# A nanobody against a Sulfolobaceae nucleotidyl transferase domain

The surface covered by this nanobody spans two helices, the strands between them and neighboring loops, mixing charged side chains with nonpolar ones. It belongs to a polymerase nucleotidyl transferase domain-containing protein from Sulfolobaceae.

Target sequence: MRVIYEERMEVLNNIEKYLNEIKSAVLEKDPKAKILLFGSFVRGNFRPDSDIDILIISEEFGDNPHKYAELVNYIRDKIKHYSLFEFHVVTKKTYEEWYRKFIDVYREI

Starting nanobody: QVQLVESGGGLVQAGGSLRLSCAASGFTVRTHSIHWYRQAPGKEREWVAAIINNGSRTHYADSVKGRFTISRDNAKNTVYLQMNSLKPEDTAVYYCNVDILDRNGRLIDYWGQGTQVTVSA

Predicted starting complex, target first:
Amino acid sequence: MRVIYEERMEVLNNIEKYLNEIKSAVLEKDPKAKILLFGSFVRGNFRPDSDIDILIISEEFGDNPHKYAELVNYIRDKIKHYSLFEFHVVTKKTYEEWYRKFIDVYREI
Amino acid sequence: QVQLVESGGGLVQAGGSLRLSCAASGFTVRTHSIHWYRQAPGKEREWVAAIINNGSRTHYADSVKGRFTISRDNAKNTVYLQMNSLKPEDTAVYYCNVDILDRNGRLIDYWGQGTQVTVSA
């Protein structure tokens, strides 16, 4: 319990470092990708037990369970405390048709 | 508004060099990933190179690695593609490209008009 809490607080206290590492890992695999931060973290109603929602828009990796696993595993190898992050990996079409409608506040990283 | 204007294309003999420019307006090249694509007659548009907004790291298609160099000049808001050791198969219209989120959250591709590169044997 205390170790998990300390790991989550370490991530939150160093969030920009973690976001930069996620961005670097994604762009190394797909230079065309866009990465958005959304959900409660951006809306300002985040709690310490909340997930940080990361949307990755990628034609190569989006909407495909095998490609999702490949990319997310690569990201997880680059960051130590990844359990705080929830990754969504979609194509531009899925972003425009579904996610854009439901995301009210976001930050492009 | 967002615009990309390519220049620097022309006719060159094999083994020669050209430098393409992509002058940008309506956004800052320093904070965006900028791409070069090319399209040869009768072929699909293909990705060539990128300079990404993460530490200005660069990526290249295998067909151009070691011969092409992408760079940017933030003061001029311009991206360059230095093309060395040109081959006839590099003949194409070259386009620069950026994807930008607009104020409504739409992800919009912007393309320049293209610049013709012709490499003679």
């Amino acid at each position: 319990m205390r170790v998990i809490y300390e790991e989550r607080m370490e991530v939150l206290n160093n969030i920009e470092k973690y976001l930069n590492e996620i961005k670097s890992a994604v762009l190394e695999k797909d230079p065309k990708a866009k990465i958005l931060l959304f959900g409660s973290f951006v809306r300002g109603n985040f709690r310490p037990d909340s997930d940080i929602d990361i949307l990755i828009i990628s034609e190569e990796f989006g909407d495909n369970p095998h490609k999702y696993a490949e990319l997310v595993n690569y990201i997880r190898d680059k960051i130590k405390h990844y359990s705080l992050f929830e990754f969504h990996v979609v194509t531009k079409k899925t972003y425009e048709e579904w996610y854009r409608k439901f995301i009210d506040v976001y930050r492009e990283i | 508004q967002v615009q990309l204007v390519e220049s620097g294309g022309g006719l060159v003999q094999a083994g020669g060099s050209l430098r393409l420019s992509c002058a940008a307006s309506g956004f800052t090249v320093r904070t965006h990933s900028i791409h070069w694509y090319r399209q040869a007659p009768g072929k699909e548009r293909e990705w060539v190179a990128a300079i990404i907004n993460n530490g200005s790291r660069t990526h290249y298609a295998d067909s151009v690695k070691g011969r092409f160099t992408i760079s940017r000049d933030n003061a001029k808001n311009t991206v360059y593609l230095q093309m060395n050791s040109l081959k006839p198969e590099d003949t194409a219209v070259y386009y620069c490209n950026v994807d930008i989120l607009d104020r409504n959250g739409r992800l919009i591709d912007y393309w320049g008009q293209g610049t013709q590169v012709t490499v003679s044997a």

All structures and binding effects here are computed, not measured in a laboratory. Residues are numbered sequentially along each chain, without an antibody numbering scheme. Each variant changes the nanobody and is compared with the parent sequence, the best design up to that point.

## R106N

R106 in CDR3 lies against target R100, bringing two positive charges together. Asparagine is predicted to be harmless but no improvement, so the parent sequence stays. It hydrogen-bonds to R100, while binder N97 loses its hydrogen bond to target K32, and the effects may cancel.

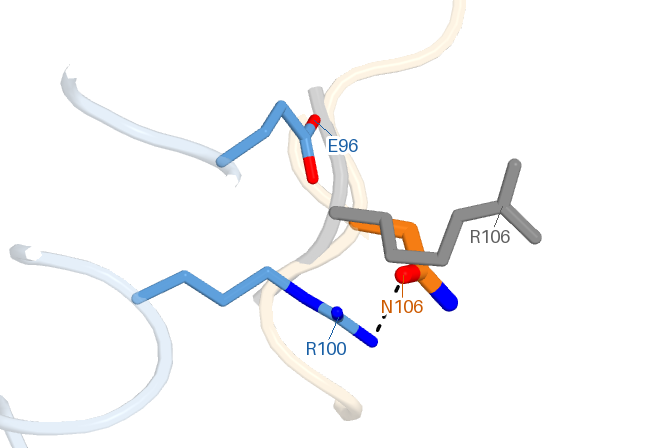
R106N near target E96 and R100, with the old side chain gray, the new one orange and target residues blue. Dashes in these pictures mark polar contacts in a single prediction; the text follows the consensus of the predictions, so the two can differ.

## G105L

The backbone of G105 in CDR3 hydrogen-bonds to target Y95. With leucine, predicted binding is essentially unchanged, and glycine is retained. Leucine keeps that bond, adds another to target R100 and touches target R100, I103 and Y106. There is evidently room here, although the added contacts do not explain the neutral result.

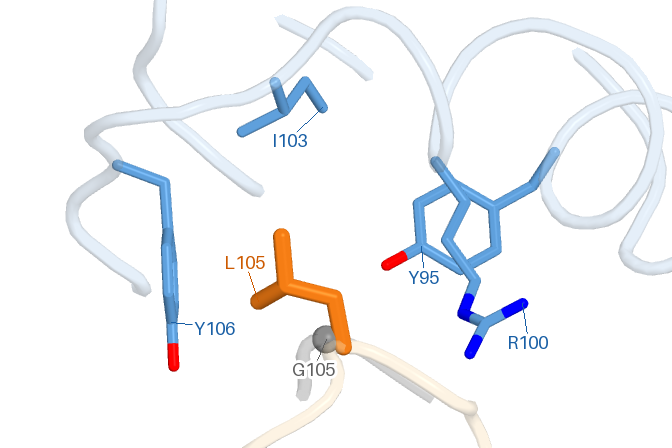
G105L with target Y95, R100, I103 and Y106.

## L101I, G105D and L107F

In CDR3, L101 rests on target L36, Y95, Y106 and E108, and G105 bonds to Y95. L107 contacts target K34, I57, K92 and Y95, with backbone hydrogen bonds to K92 and E96. Together, the changes are predicted to diminish binding and are dropped.

I101 touches only K34, and F107 loses the bond to K92. D105 gains contacts with target R100 and Y106, and binder D99 gains a salt bridge to K92, but binder N97 and N104 lose hydrogen bonds. Poorer packing at 101 is a plausible cause, though no change is isolated.

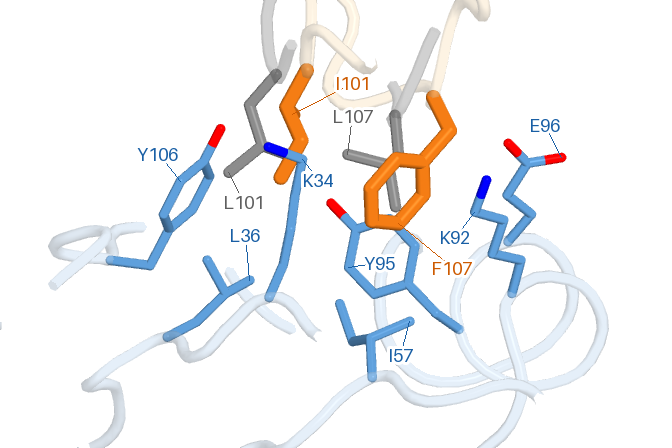
L107F and L101I with target K34, L36, I57, K92, Y95, E96 and Y106.

## L107E

L107 sits between target strand residues K34 and I57 and helix residues K92 and Y95. Glutamate is predicted to destabilize the complex severely and is rejected. No reliable binding arrangement emerges. Despite the nearby lysines, a charged group probably suits this spot poorly, since lysine's hydrocarbon stem can form part of a nonpolar surface.

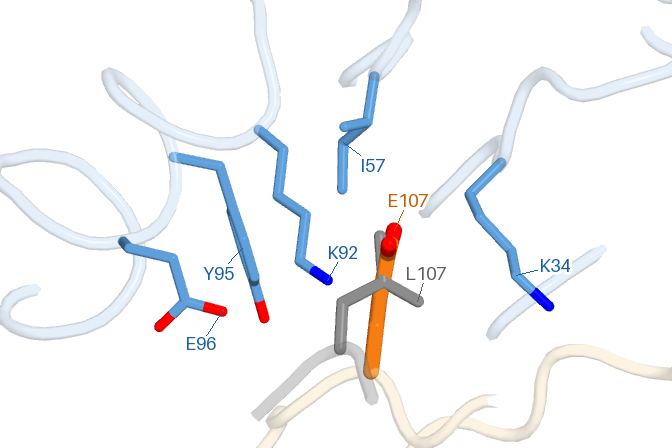
L107E with target K34, I57, K92, Y95 and E96.

## N53D, N97Q and D109Q

N53 in CDR2 hydrogen-bonds to target K23. In CDR3, N97 hydrogen-bonds to target K32, and D109 only grazes K32 and K92. The combination is predicted to be harmful, so the parent sequence stands. The nanobody's placement becomes uncertain, and the loss cannot be assigned to one change.

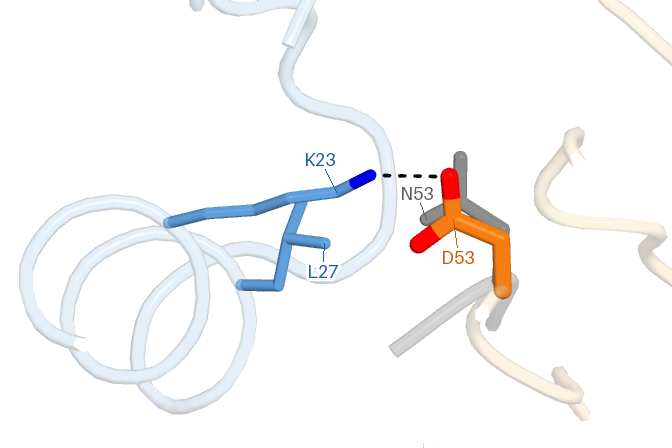
N53D near target K23 and L27.

## L107A

Alanine shortens the CDR3 side chain that reaches target K34, I57, K92 and Y95. This change is predicted to diminish binding sharply and is discarded. The modelled complex has no dependable geometry. Taken with glutamate, this suggests that position 107 needs bulk as well as nonpolar character.

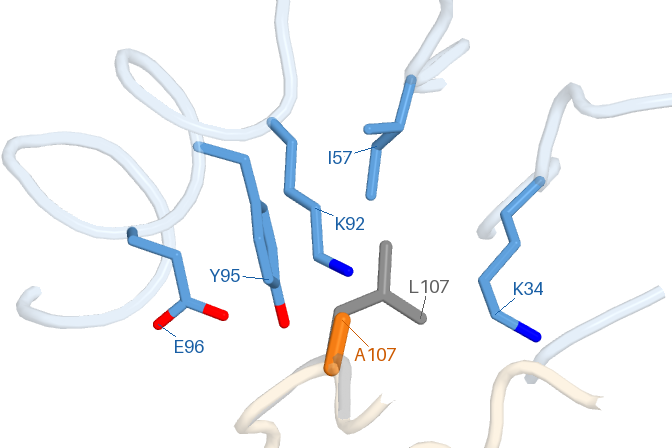
L107A with target K34, I57, K92, Y95 and E96.

## H59R

H59 in CDR2 leans on target E28 and P31. Arginine is predicted to leave binding about the same and is not adopted. It forms a salt bridge with E28 but gives up the ring's packing, apparently an even trade.

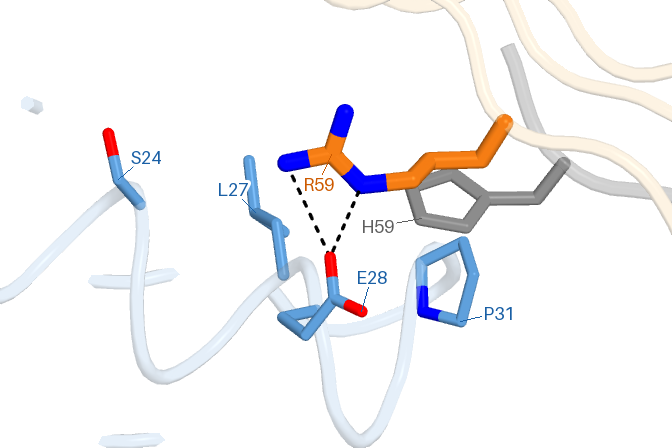
H59R with target S24, L27, E28 and P31.

## H35W

H35 in CDR1 meets the target loop at P31 and K32. Tryptophan is predicted to be very harmful, and histidine stays. The variant cannot be positioned with confidence, perhaps because the larger double ring crowds the loop.

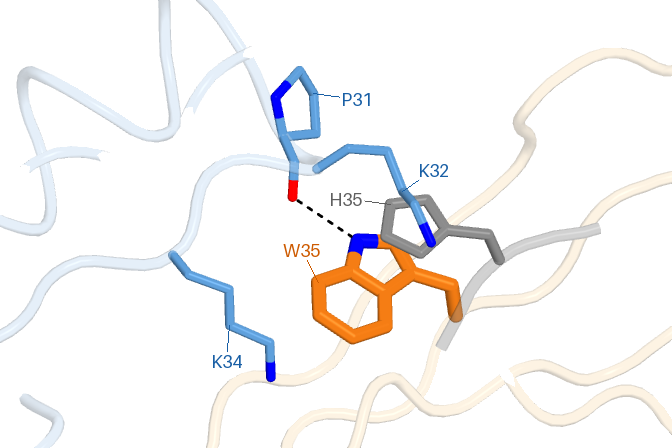
H35W with target P31, K32 and K34.

## D109N

D109 in CDR3 makes only marginal contact with target K32 and K92. Its replacement by asparagine is predicted to destabilize the complex greatly and is not kept. No convincing bound structure results. Asparagine has nearly the same shape without the charge, so attraction to the lysines probably matters more than the sparse contacts suggest.

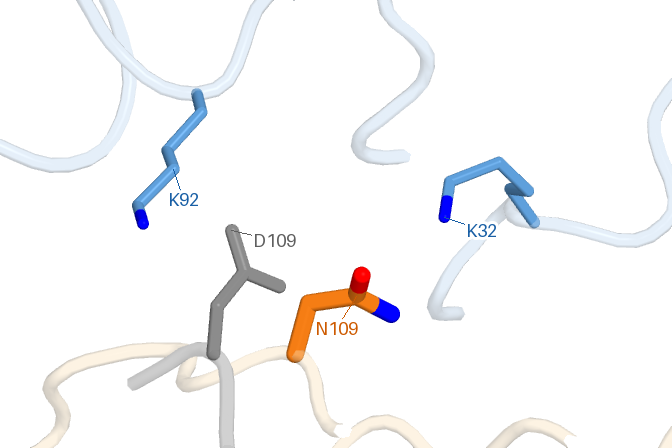
D109N near target K32 and K92.

## L101S

L101 in CDR3 covers target L36, Y95, Y106 and E108. Serine is predicted to diminish binding drastically, so leucine remains. How this variant would sit on the target is unresolved. A small polar side chain presumably leaves this largely nonpolar patch unfilled.

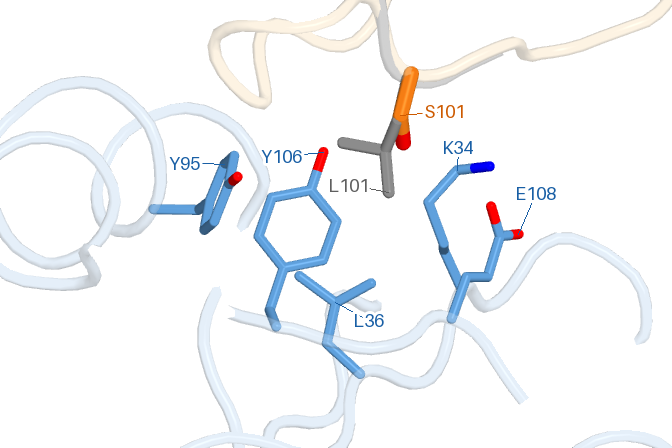
L101S with target K34, L36, Y95, Y106 and E108.

## H35Q

Glutamine replaces the CDR1 ring that touches target P31 and K32. The change is predicted to be harmful, though less so than tryptophan, and is set aside. Q35 still meets K32 but loses P31. Histidine's compact ring seems to fit better than either a flexible amide or a larger ring.

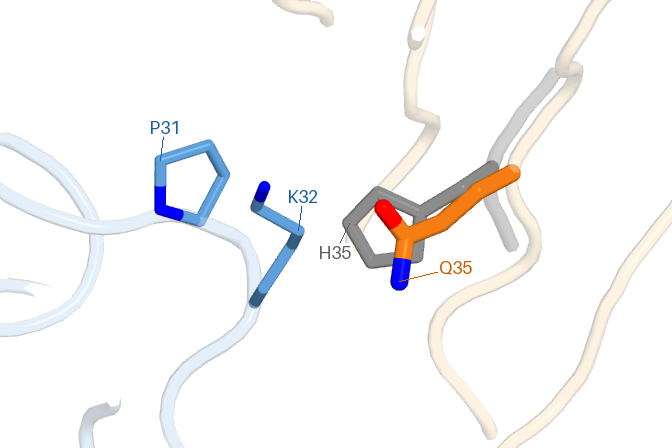
H35Q with target P31 and K32.

## D109L

Leucine places a nonpolar group where the CDR3 aspartate skirts target K32 and K92. It is predicted to destabilize the complex markedly and is rejected. Again no trustworthy arrangement appears. The failure of both a polar and a nonpolar neutral residue strengthens the case for a negative charge.

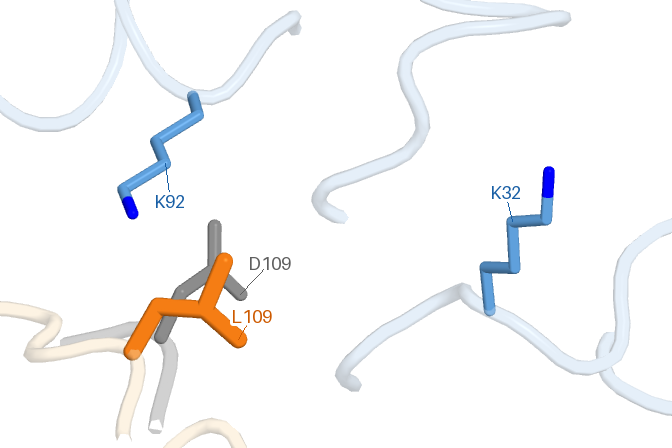
D109L near target K32 and K92.

## I52V

I52 in CDR2 rests against target L27. Valine is predicted to boost binding, and this variant becomes the parent sequence.

Although smaller, V52 touches both L27 and P31. Binder W47 gains contact with target K32, and binder N53 gains a backbone hydrogen bond to K23, while binder Y37 and N97 lose contacts with K32. Removing a methyl group may let the nanobody settle more comfortably against the helix and loop.

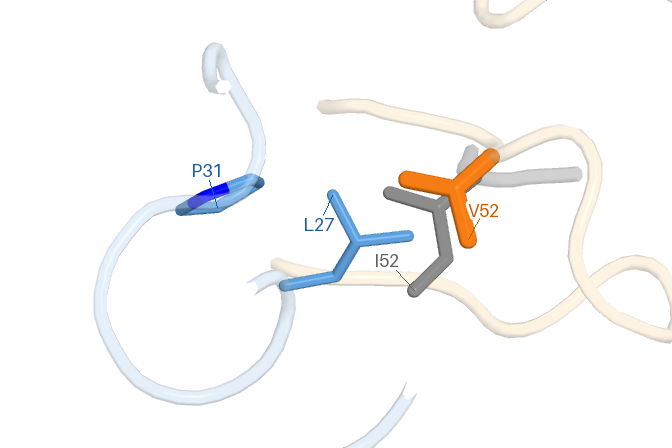
I52V with target L27 and P31.

## L101F

In the new parent sequence, L101 still lies on target L36, Y95, Y106 and E108. Phenylalanine is predicted to stabilize the complex and is carried forward with V52.

The ring keeps L36, Y95 and E108 and adds target K34 and I57. Contact with target Y106 is lost, as is binder D102's backbone bond to it, and binder R106 no longer holds its charge near target R100. The broad ring probably covers the nonpolar strand surface more fully.

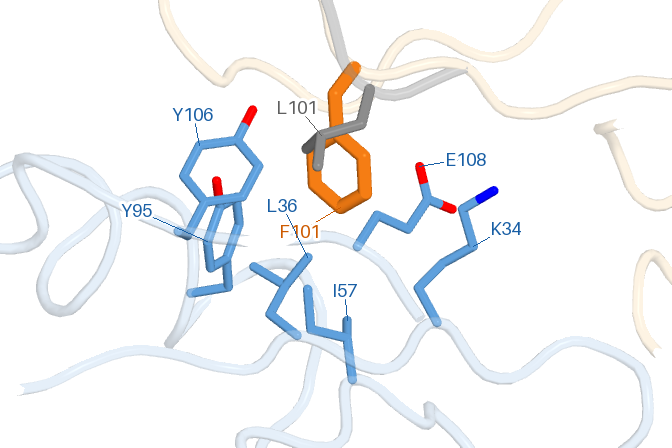
L101F with target K34, L36, I57, Y95, Y106 and E108.

## F101V

F101 now spans target K34, L36, I57, Y95 and E108. Valine is predicted to be strongly harmful, so phenylalanine stays. V101 reaches only target K34 and Y106, and a few contacts regained by neighboring residues do not compensate. Like serine, valine appears too short, so being nonpolar is not enough.

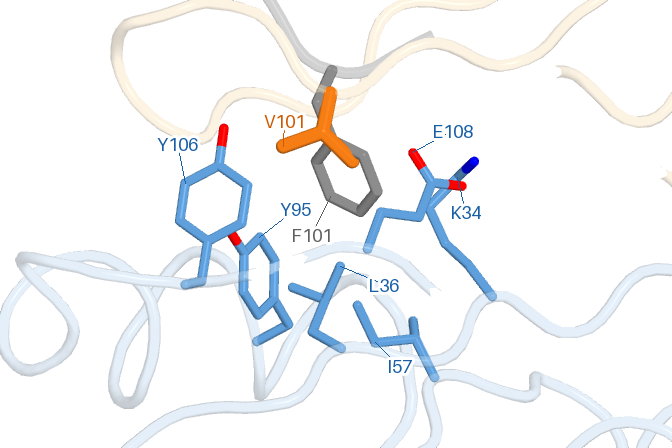
F101V with target K34, L36, I57, Y95, Y106 and E108.

## N54P

N54 in CDR2 touches target K23 and hydrogen-bonds to S24. Proline is predicted to diminish binding and is not retained. It keeps the K23 contact but loses the hydrogen bond. Binder R57 also loses its bond to S24, and binder H59 its contact with E28, suggesting that proline's rigid backbone shifts the loop.

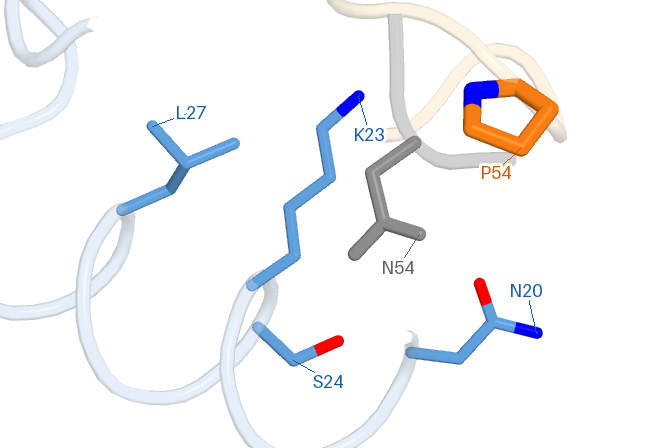
N54P with target N20, K23, S24 and L27.

## S56G, R106Y and D109E

S56 in CDR2 has no lasting target contact. In CDR3, R106 lies against target R100, and D109 by now forms a salt bridge with target K92. The combination is predicted to be helpful and becomes the parent sequence.

G56 remains out of contact, and E109 preserves the charge and salt bridge. Binder Y106 rests on target E96 and R100 and hydrogen-bonds to R100. A neutral ring plausibly suits that charged helix, but the gain belongs to the changes as a group.

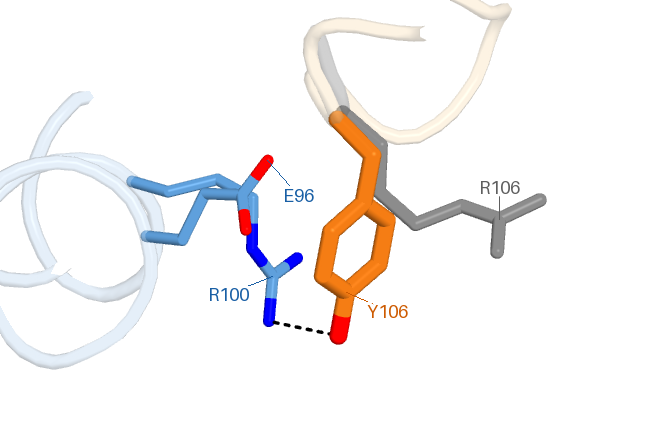
R106Y with target E96 and R100.

## The resulting design

The best design carries I52V, S56G, L101F, R106Y and D109E. It is predicted to bind far better than the starting nanobody, with a confidently modelled interface.

Final nanobody: QVQLVESGGGLVQAGGSLRLSCAASGFTVRTHSIHWYRQAPGKEREWVAAIVNNGGRTHYADSVKGRFTISRDNAKNTVYLQMNSLKPEDTAVYYCNVDIFDRNGYLIEYWGQGTQVTVSA

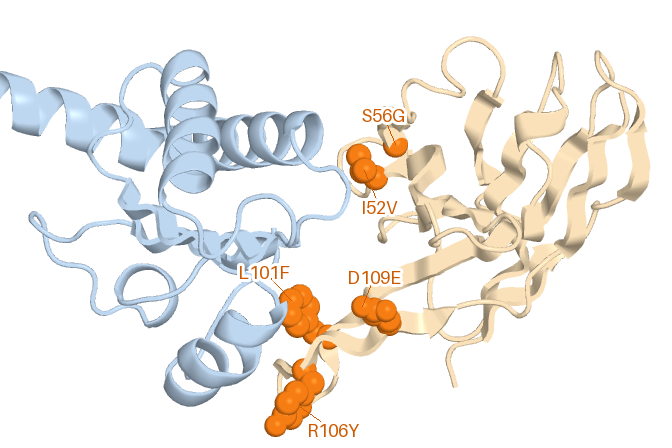
The final complex, with the target pale blue, the binder pale orange and side chains that differ from the start as orange spheres.

## What this target wants from a binder

The predictions favor a CDR3 that covers the patch around target K34, L36, I57 and Y95. Binder position 101 does best with phenylalanine, and 107 with leucine. Position 109 appears to need a negative charge near target K92. Tyrosine fits at 106 as part of the best combination, while positions 105 and 106 each tolerate a substitution alone.

Along the target stretch from K23 to K32, the predictions favor compact valine at binder position 52, hydrogen-bonding asparagine at 54 and histidine at 35, with histidine or arginine at 59. They argue against small residues at 101 or 107, glutamate at 107, neutral residues at 109, tryptophan or glutamine at 35, and proline at 54.